Fitting a nanobody to a bacterial glutaredoxin

A surface that mixes aromatic rings with charges of both signs poses two problems for a binder. The rings offer nonpolar area to bury, but covering them also takes water away from the charged groups nearby, which then need new partners. The target here, a bacterial glutaredoxin, presents such a surface to a nanobody, a single antibody variable domain. Every structure and effect described comes from computational prediction, and none from measurement.

The target sequence is: MKKVTIYSRTGCHLCEIAIDKVKSVKNEFNFDLQIKLIDNSLDLEKEYGEQVPVIMIDDKVHDYWRVDLERFIEAIKS

The starting nanobody is: EVQLVESGGGLVQPGRSLTLSCAASGFSVSDGSMGWYRQAPGKQRELVAAIDDKETYYADSVKGRFTISRDNAKNSIYLQMNSLRPEDTALYYCAAMPYTTREMYWGQGTQVTVSS

Structure prediction before any mutation:
């Protein structure tokens, strides 16, 4: 079972769009989803703050800024 | 190795246009996500526009004025900037995430200054 992590920020419109896209396929594909807000972490802000949303699959970066569902589904199934 | 080289910056009057170019090497622009960031003095870098094989994105502050495009044959992306305003003054960076590495790479930046 793949682990999907989305680093996000409060008030981030792109983050909301990316999260919604990933949730839209969770009923059809099996993976763990964790959303981590960076707002309260200096380390996460430094690492990801200019790049959110950051979409991770099994602790490796899959994509930045947005989710392409076709590429995302391919990565989940591999 | 992955390299990004920006060009096309300069000094222009408000209302005028500029086209920025970013030439990529070390990967194909068709096999990654590409974007333009900008950083004004004293401010954080912000994503201005992004493109991949499926879609484009624009920040609200530039939507309708800026257009990102990709030329696979020249392995380059462009930013057409129309109706420039003084608040568009910034160092503009090309950024890339090749799908093979899934790491963010940055160019050195090209300065755009919009002033009377």

Residues are numbered sequentially along each chain, without an antibody numbering scheme. In the starting model, target Trp65 is surrounded by the binder's Ser33, Tyr37, Leu47, Ala50 and Met104. The target strand from Val61 to Tyr64 meets CDR3, the third of the nanobody's binding loops, while target Arg66, Asp68 and Arg71 face charged residues in CDR2. Each variant is made from the current lead, the best design so far, and compared with it.

The first variant carries Tyr99Phe, in CDR3, and the mutation is predicted to be neutral. The binder's tyrosine lies against target Arg71 and forms a hydrogen bond with it. Phenylalanine, the same ring without the hydroxyl, keeps the contact and loses the bond, and binder Asp52 also eases away from target Arg66. The hydrogen bond apparently adds little, perhaps because water serves the arginine about as well. The starting design remains the current lead.

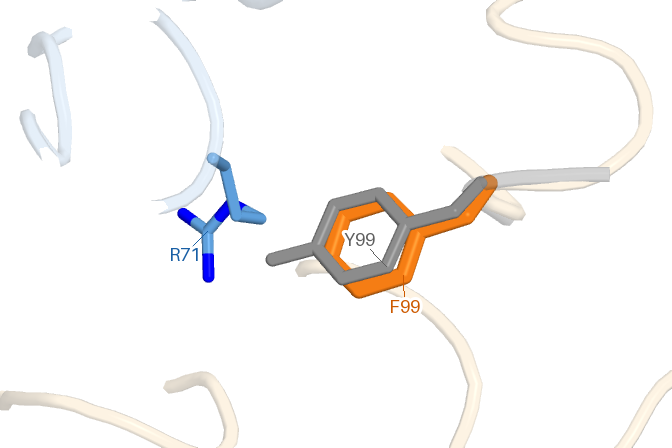
Tyr99Phe is shown beside target Arg71, with the old side chain in gray, the new one in orange and the target in blue. These views use one predicted model apiece and draw its polar contacts as dashes; the text follows the consensus of the predictions, so the two can differ.

With Met104Phe, also in CDR3, the nanobody is predicted to bind more tightly. Methionine rests against target Tyr64 and Trp65, and phenylalanine retains both neighbours while also reaching target Gln51. A flat, rigid ring probably suits this aromatic patch better than a flexible chain, and it has less freedom to lose on binding. This variant becomes the current lead.

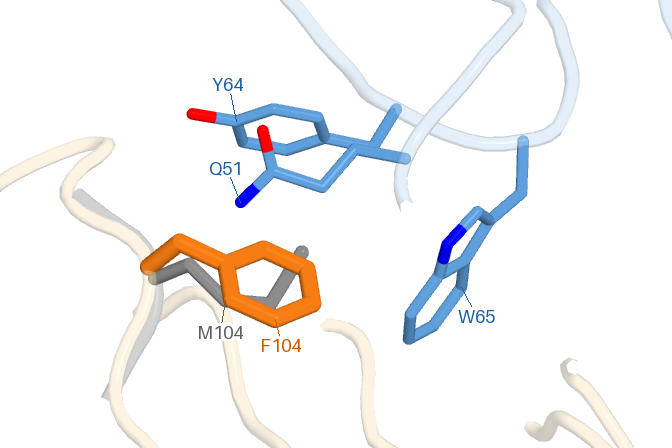
Met104Phe is shown with target Gln51, Tyr64 and Trp65.

Ser33Tyr in CDR1 and Thr100Ser in CDR3 are together predicted to be severely damaging. In the lead, Ser33 touches target Trp65, and Thr100 has no lasting contact with the target. The variant cannot be placed on the target with any certainty, so its contacts cannot be read. A bulky ring may crowd the space beside Trp65, but the effects of the two mutations are not separated. Neither is kept.

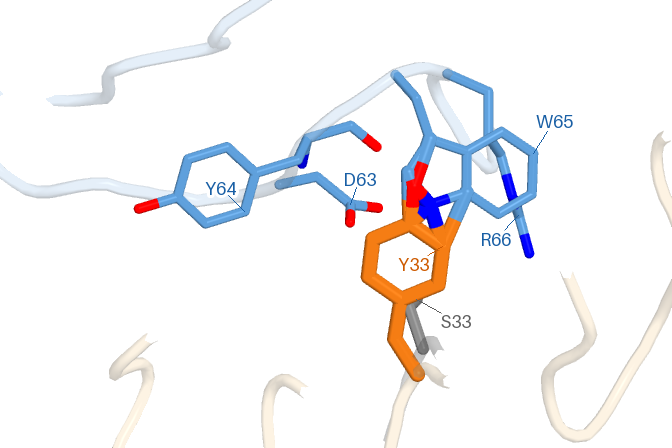
Ser33Tyr is shown with target Asp63, Tyr64, Trp65 and Arg66.

With Ser33Lys, the modelled interface improves greatly. Serine only touches target Trp65. Lysine preserves that contact, forms a salt bridge with target Asp63 and donates hydrogen bonds to the backbone of target Tyr64 and Arg66. Elsewhere, binder Arg45 and Thr56 gain backbone hydrogen bonds with target Glu50 and Arg66, respectively, while binder Asp52 loses its close fit against Arg66 and its salt bridge to Arg71. Lysine seems to answer both demands of the site, since its slender hydrocarbon stem can lie along the ring while its charged tip satisfies the oxygens beyond. Ser33Lys joins Met104Phe in the current lead.

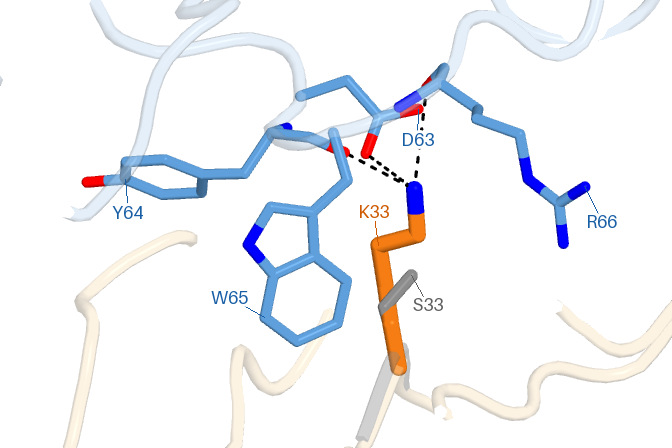
Ser33Lys is shown with target Asp63, Tyr64, Trp65 and Arg66.

A variant combining Thr56Ile in CDR2 with Arg102Lys in CDR3 is predicted to bind more weakly. Thr56 makes a backbone hydrogen bond with target Arg66, which isoleucine only grazes. Lys102 reproduces the contacts of the arginine, lying against target Val61 and His62 and bonding to the His62 backbone. The lost bond at position 56 is the visible difference, but similar contacts need not be equally strong, so either mutation could be responsible. The lead is unchanged.

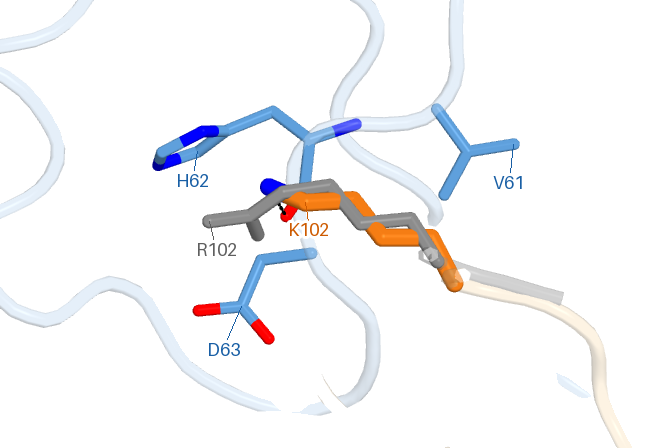
Arg102Lys is shown with target Val61, His62 and Asp63.

Asp53Arg in CDR2, paired with Arg102Ser, is predicted to be beneficial. Reversing the charge at position 53 exchanges a salt bridge to target Arg71 for one to target Asp68, while binder Lys54 gives up its links to Asp68 and Glu70. Ser102 no longer reaches target Val61, but it still touches His62, holds the bond to its backbone and adds a hydrogen bond to Arg71. Binder Tyr99 gains a backbone hydrogen bond with Arg71 too, and binder Tyr37 and Asp52 settle against target Glu50 and Arg66, respectively. Removing a positive charge from CDR3 may make it easier for that loop to engage Arg71, although the gain can be assigned only to the pair. Both mutations enter the current lead.

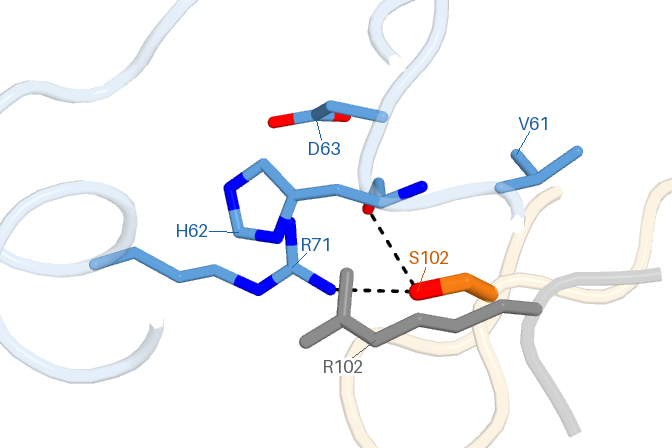
Arg102Ser is shown with target Val61, His62, Asp63 and Arg71.

The next mutation is Ala50Leu, in CDR2, and the modelled interface deteriorates sharply. Alanine sits against target Trp65, whereas leucine touches both Trp65 and Arg66. Binder Glu55 gains a salt bridge to Arg66, but in CDR3, Ser102 loses its hold on target His62 and Tyr99 no longer lies against target Arg71. The larger side chain probably acts as a wedge, adding contact locally while disturbing the fit farther away. Alanine stays.

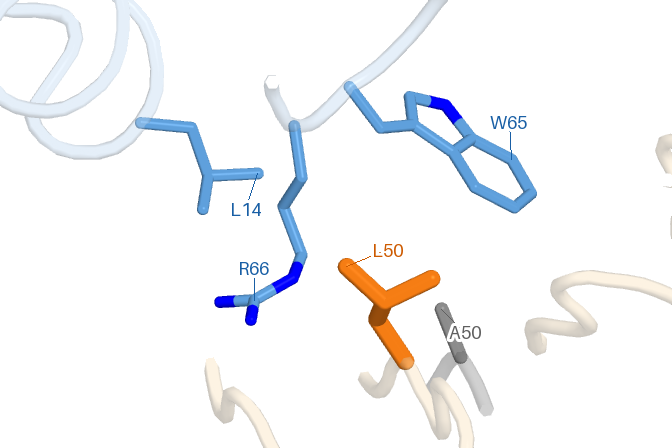
Ala50Leu is shown with target Leu14, Trp65 and Arg66.

Carrying both Ser102Asp and Phe104Tyr, the nanobody is predicted to bind far more weakly. It also docks in a different orientation. Position 102 leaves target His62 and Arg71 for a salt bridge with target Lys21. Position 104 leaves Gln51, Tyr64 and Trp65 to lie along target Arg66, Val67 and Asp68, with hydrogen bonds to Asp63 and the Arg66 backbone. These new polar contacts belong to a less favorable arrangement overall, and this variant alone cannot show which mutation causes the move. Both are discarded.

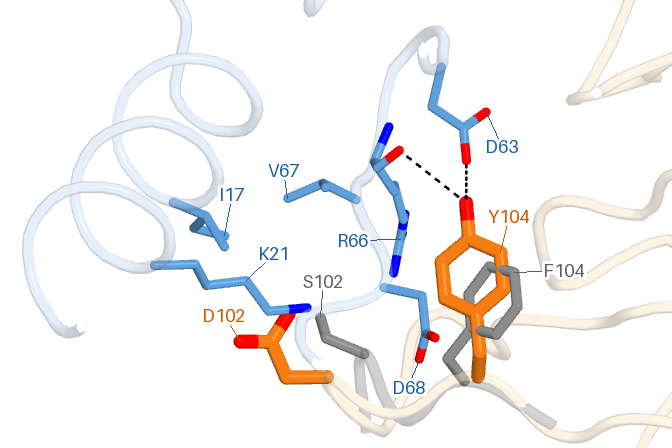
Phe104Tyr and Ser102Asp are shown with the old binder laid onto the new pose, among target Ile17, Lys21, Asp63, Arg66, Val67 and Asp68.

Ser102Asp on its own is predicted to be strongly deleterious. The serine's hydrogen bonds to target His62 and Arg71 give way to a backbone hydrogen bond with target Tyr64. Binder Tyr99 loses its backbone bond with Arg71, and binder Tyr37 fits less closely against target Glu50. An aspartate might be expected to pair with Arg71, yet no such bridge forms, possibly because target Asp63 is near enough to repel it. This mutation is thus sufficient for a large loss without Phe104Tyr, and the lead keeps serine.

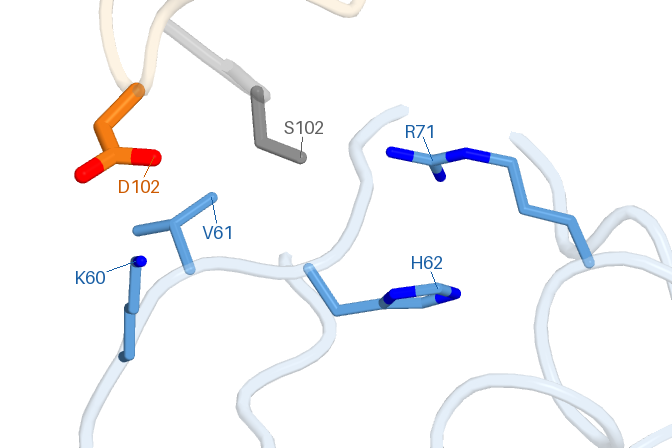
Ser102Asp is shown with target Lys60, Val61, His62 and Arg71.

The Tyr57Ile variant, altered in CDR2, is predicted to bind more weakly. Both side chains touch target Leu14, so the contacts do not explain the difference. A broad ring may simply cover the leucine better than a short, branched chain does. Tyrosine is retained.

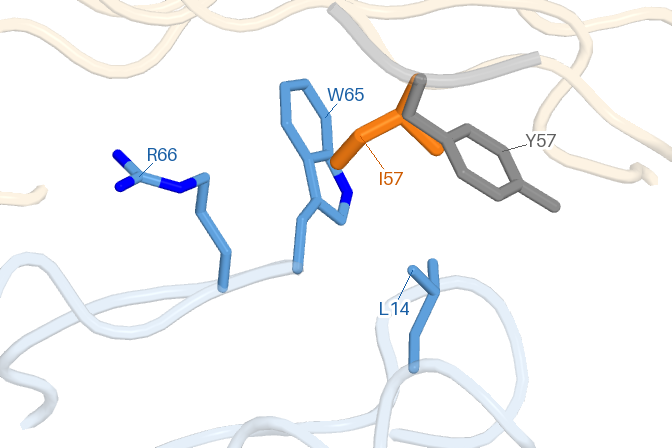
Tyr57Ile is shown with target Leu14, Trp65 and Arg66.

When Thr100Arg and Phe104Leu are introduced together, the modelled interface deteriorates greatly. Neither threonine nor arginine at position 100 engages the target consistently. Leu104 meets the same target residues as phenylalanine, namely Gln51, Tyr64 and Trp65, although binder Tyr37 loses its close fit against target Glu50. Position 104 is the likelier cause because it lies in the interface, but the pair does not establish this. The lead stands.

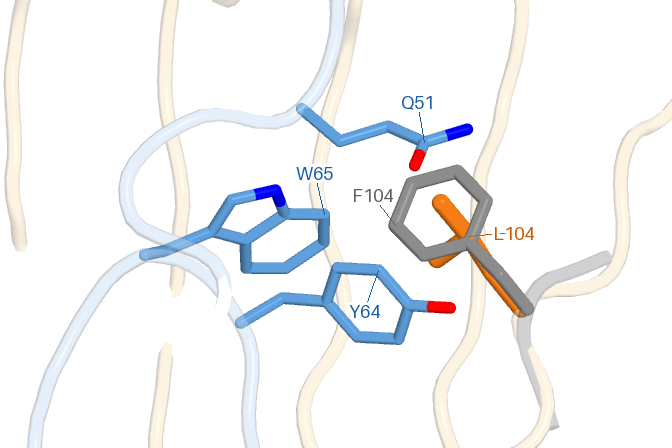
Phe104Leu, from the double variant, is shown with target Gln51, Tyr64 and Trp65.

The CDR3 pair Met97Leu and Ser102Ile is predicted to be highly damaging. Methionine spans target Asp63 and Tyr64, while the shorter leucine reaches only Tyr64. Ile102 leans on target Asp63, Tyr64 and Arg71 but makes none of the serine's hydrogen bonds. Binder Tyr99 also parts from Arg71, and a new salt bridge between binder Glu55 and target Arg66 does not make up for the losses. Placing hydrocarbon against charged groups without giving them partners is a plausible cost. Neither mutation is carried forward.

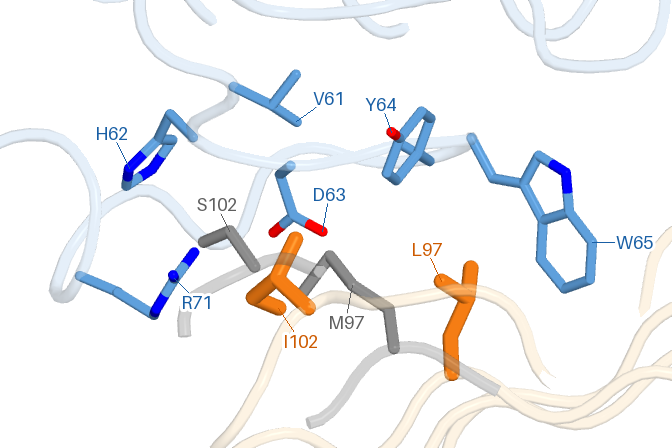
Ser102Ile and Met97Leu are shown with target Val61, His62, Asp63, Tyr64, Trp65 and Arg71.

Asp52Glu lengthens a CDR2 side chain by one methylene group, and the variant is predicted to bind much more weakly. Aspartate nestles against target Arg66 and forms a salt bridge with it. Glutamate keeps the bridge but brings its negative charge close to target Asp63 and Asp68. In CDR3, Ser102 separates from target His62, and Tyr99 loses its backbone bond with target Arg71. Repulsion is the likely cause, which illustrates why reach matters as well as sign where opposite charges lie side by side. Aspartate remains in the lead.

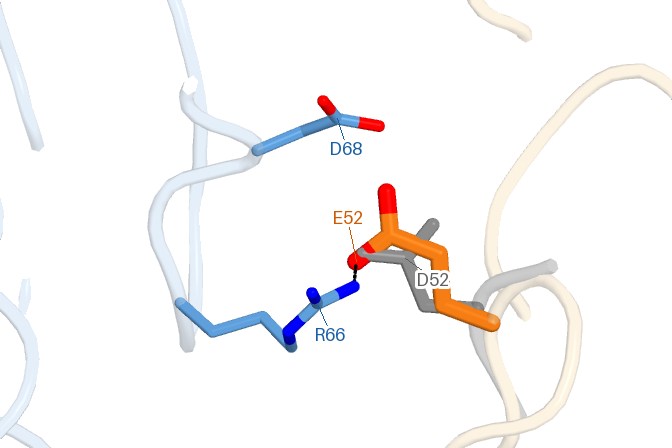
Asp52Glu is shown with target Arg66 and Asp68.

At the neighbouring position, Arg53Glu is predicted to be severely deleterious. Arginine pairs with target Asp68, whereas glutamate finds no stable partner. Binder Asp52 also loses its contact and salt bridge with target Arg66, which pairs with binder Glu55 instead. The earlier aspartate at position 53 did bridge to target Arg71, so an acid can find a partner here in another setting. In this lead, however, the link to Asp68 appears to help hold CDR2 in place, and arginine is kept.

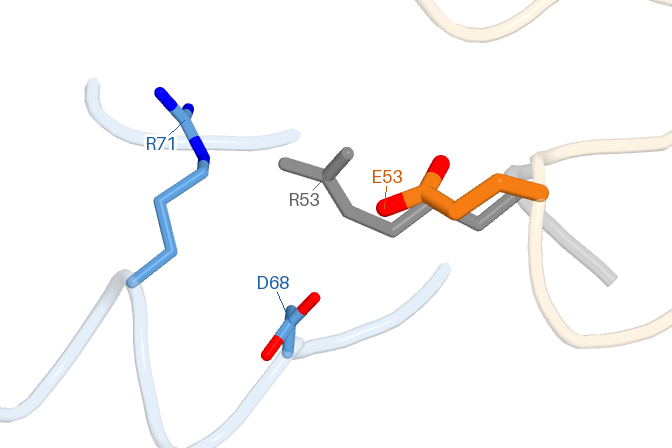
Arg53Glu is shown with target Asp68 and Arg71.

With Phe104Trp, the modelled interface deteriorates steeply. Tryptophan still touches target Gln51, Tyr64 and Trp65, but its surroundings shift. Binder Lys33 moves against Tyr64 and loses its bond to the Arg66 backbone, while binder Arg53 comes near the like charge of Arg66. Binder Met97 leaves target Asp63, and Tyr99 loses its backbone bond with target Arg71. The double ring seems too large to fit without displacing other contacts, and it is not adopted.

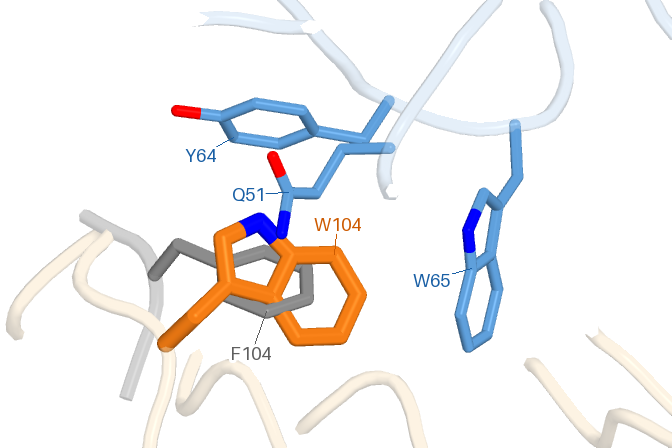
Phe104Trp is shown with target Gln51, Tyr64 and Trp65.

Phe104Leu, now made alone, is predicted to be strongly damaging. As in the double variant, leucine keeps the phenylalanine's target neighbours, and binder Tyr37 loosens against target Glu50. Thr100Arg is therefore not needed for a large loss. So small a change in contacts hardly explains the size of the effect, but the poorer predictions for methionine, leucine and tryptophan together suggest a space shaped for a single flat ring. Phenylalanine stays.

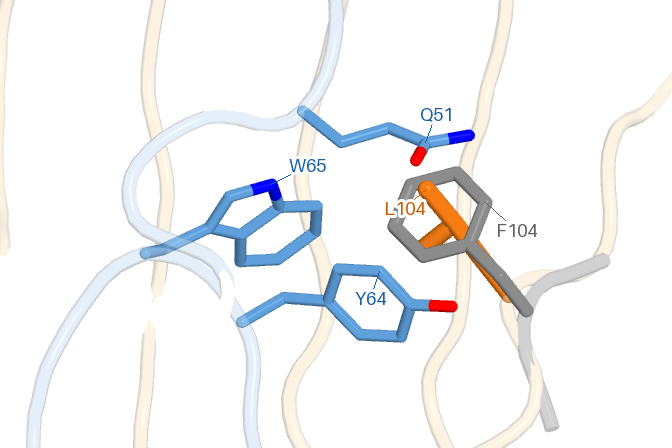
Phe104Leu is shown with target Gln51, Tyr64 and Trp65.

A variant with only Ser102Ile is predicted to bind far more weakly. Isoleucine rests on target Val61 and Tyr64, giving up the serine's hydrogen bonds to His62 and Arg71. Binder Tyr99 again parts from Arg71, and Met97, though unmutated, loses contact with target Asp63. Nonpolar contact apparently cannot replace the polar network here, whether or not Met97Leu is present. The lead is unchanged.

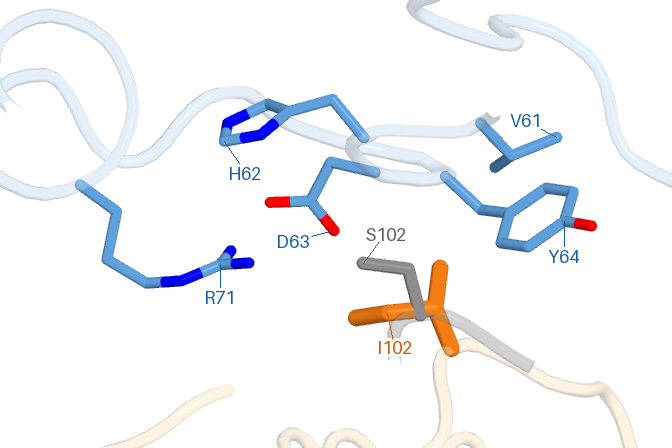
Ser102Ile is shown with target Val61, His62, Asp63, Tyr64 and Arg71.

Ser102Lys is predicted to be highly deleterious. Lysine lies along target Val61 and His62 without the serine's hydrogen bonds. Target Arg71 loses its backbone bond with binder Tyr99, pairs with binder Asp52 and sits near the like charge of binder Lys33. Lys33 in turn loses its bond to the target Arg66 backbone, and Asp52 comes close to target Asp63. Long basic residues at position 102 did bond to the His62 backbone in earlier designs, but only serine also bonds to Arg71, which may be its advantage. The mutation is rejected.

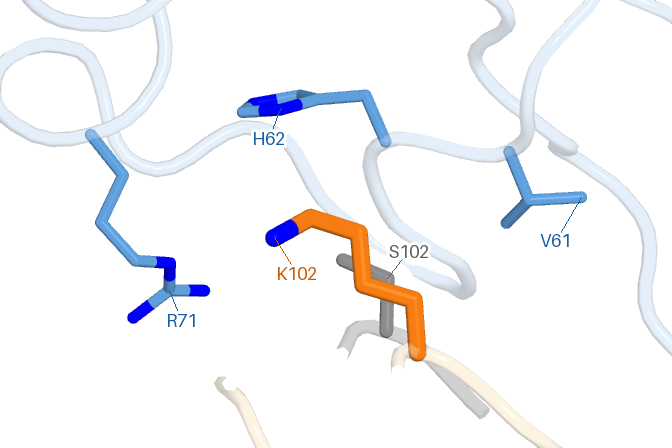
Ser102Lys is shown with target Val61, His62 and Arg71.

The best design overall carries Ser33Lys, Asp53Arg, Arg102Ser and Met104Phe. Its interface is modelled with confidence, and it is predicted to bind far more tightly than the starting nanobody.

Its sequence is: EVQLVESGGGLVQPGRSLTLSCAASGFSVSDGKMGWYRQAPGKQRELVAAIDRKETYYADSVKGRFTISRDNAKNSIYLQMNSLRPEDTALYYCAAMPYTTSEFYWGQGTQVTVSS

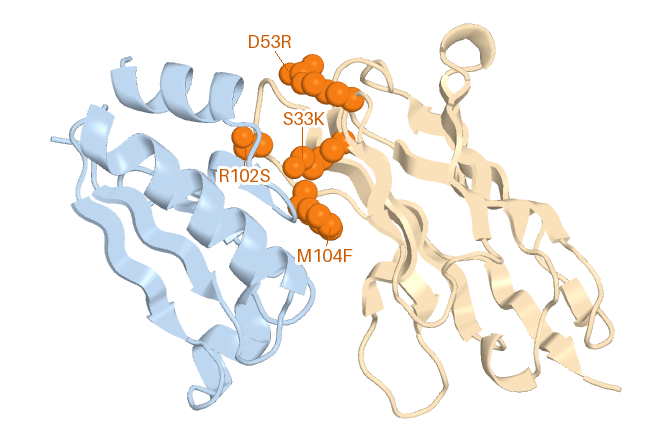
The whole final complex is shown with the target in pale blue, the binder in pale orange and the side chains that differ from the start as orange spheres.

Against this target, the predictions favor a close nonpolar fit around Tyr64 and Trp65, with phenylalanine at binder position 104 and a small residue, alanine, at 50. Binder Tyr37, Leu47, Ala95 and Met97 complete that enclosure, and Arg45 pairs with target Glu50, although none of these is tested alone. Aromatic rings also suit position 57, against target Leu14, and position 99, against target Arg71, where the hydroxyl appears dispensable in the starting design.

Around this core, the predictions favor polar groups of matching charge and length. Lysine at binder position 33, which reaches target Asp63 and the nearby backbone, gives the largest predicted gain from a single mutation. It is accompanied by a short acid at 52 for target Arg66, arginine at 53 for target Asp68, and serine at 102 to link target His62 and Arg71. The models argue against extra bulk at 50, an aliphatic or oversized residue at 104, isoleucine at 57, glutamate at 52 or 53, and replacing Ser102 with a charged or nonpolar side chain. Several of these changes keep or add contacts locally while breaking others at a distance, so a mutation is best judged across the whole modelled interface.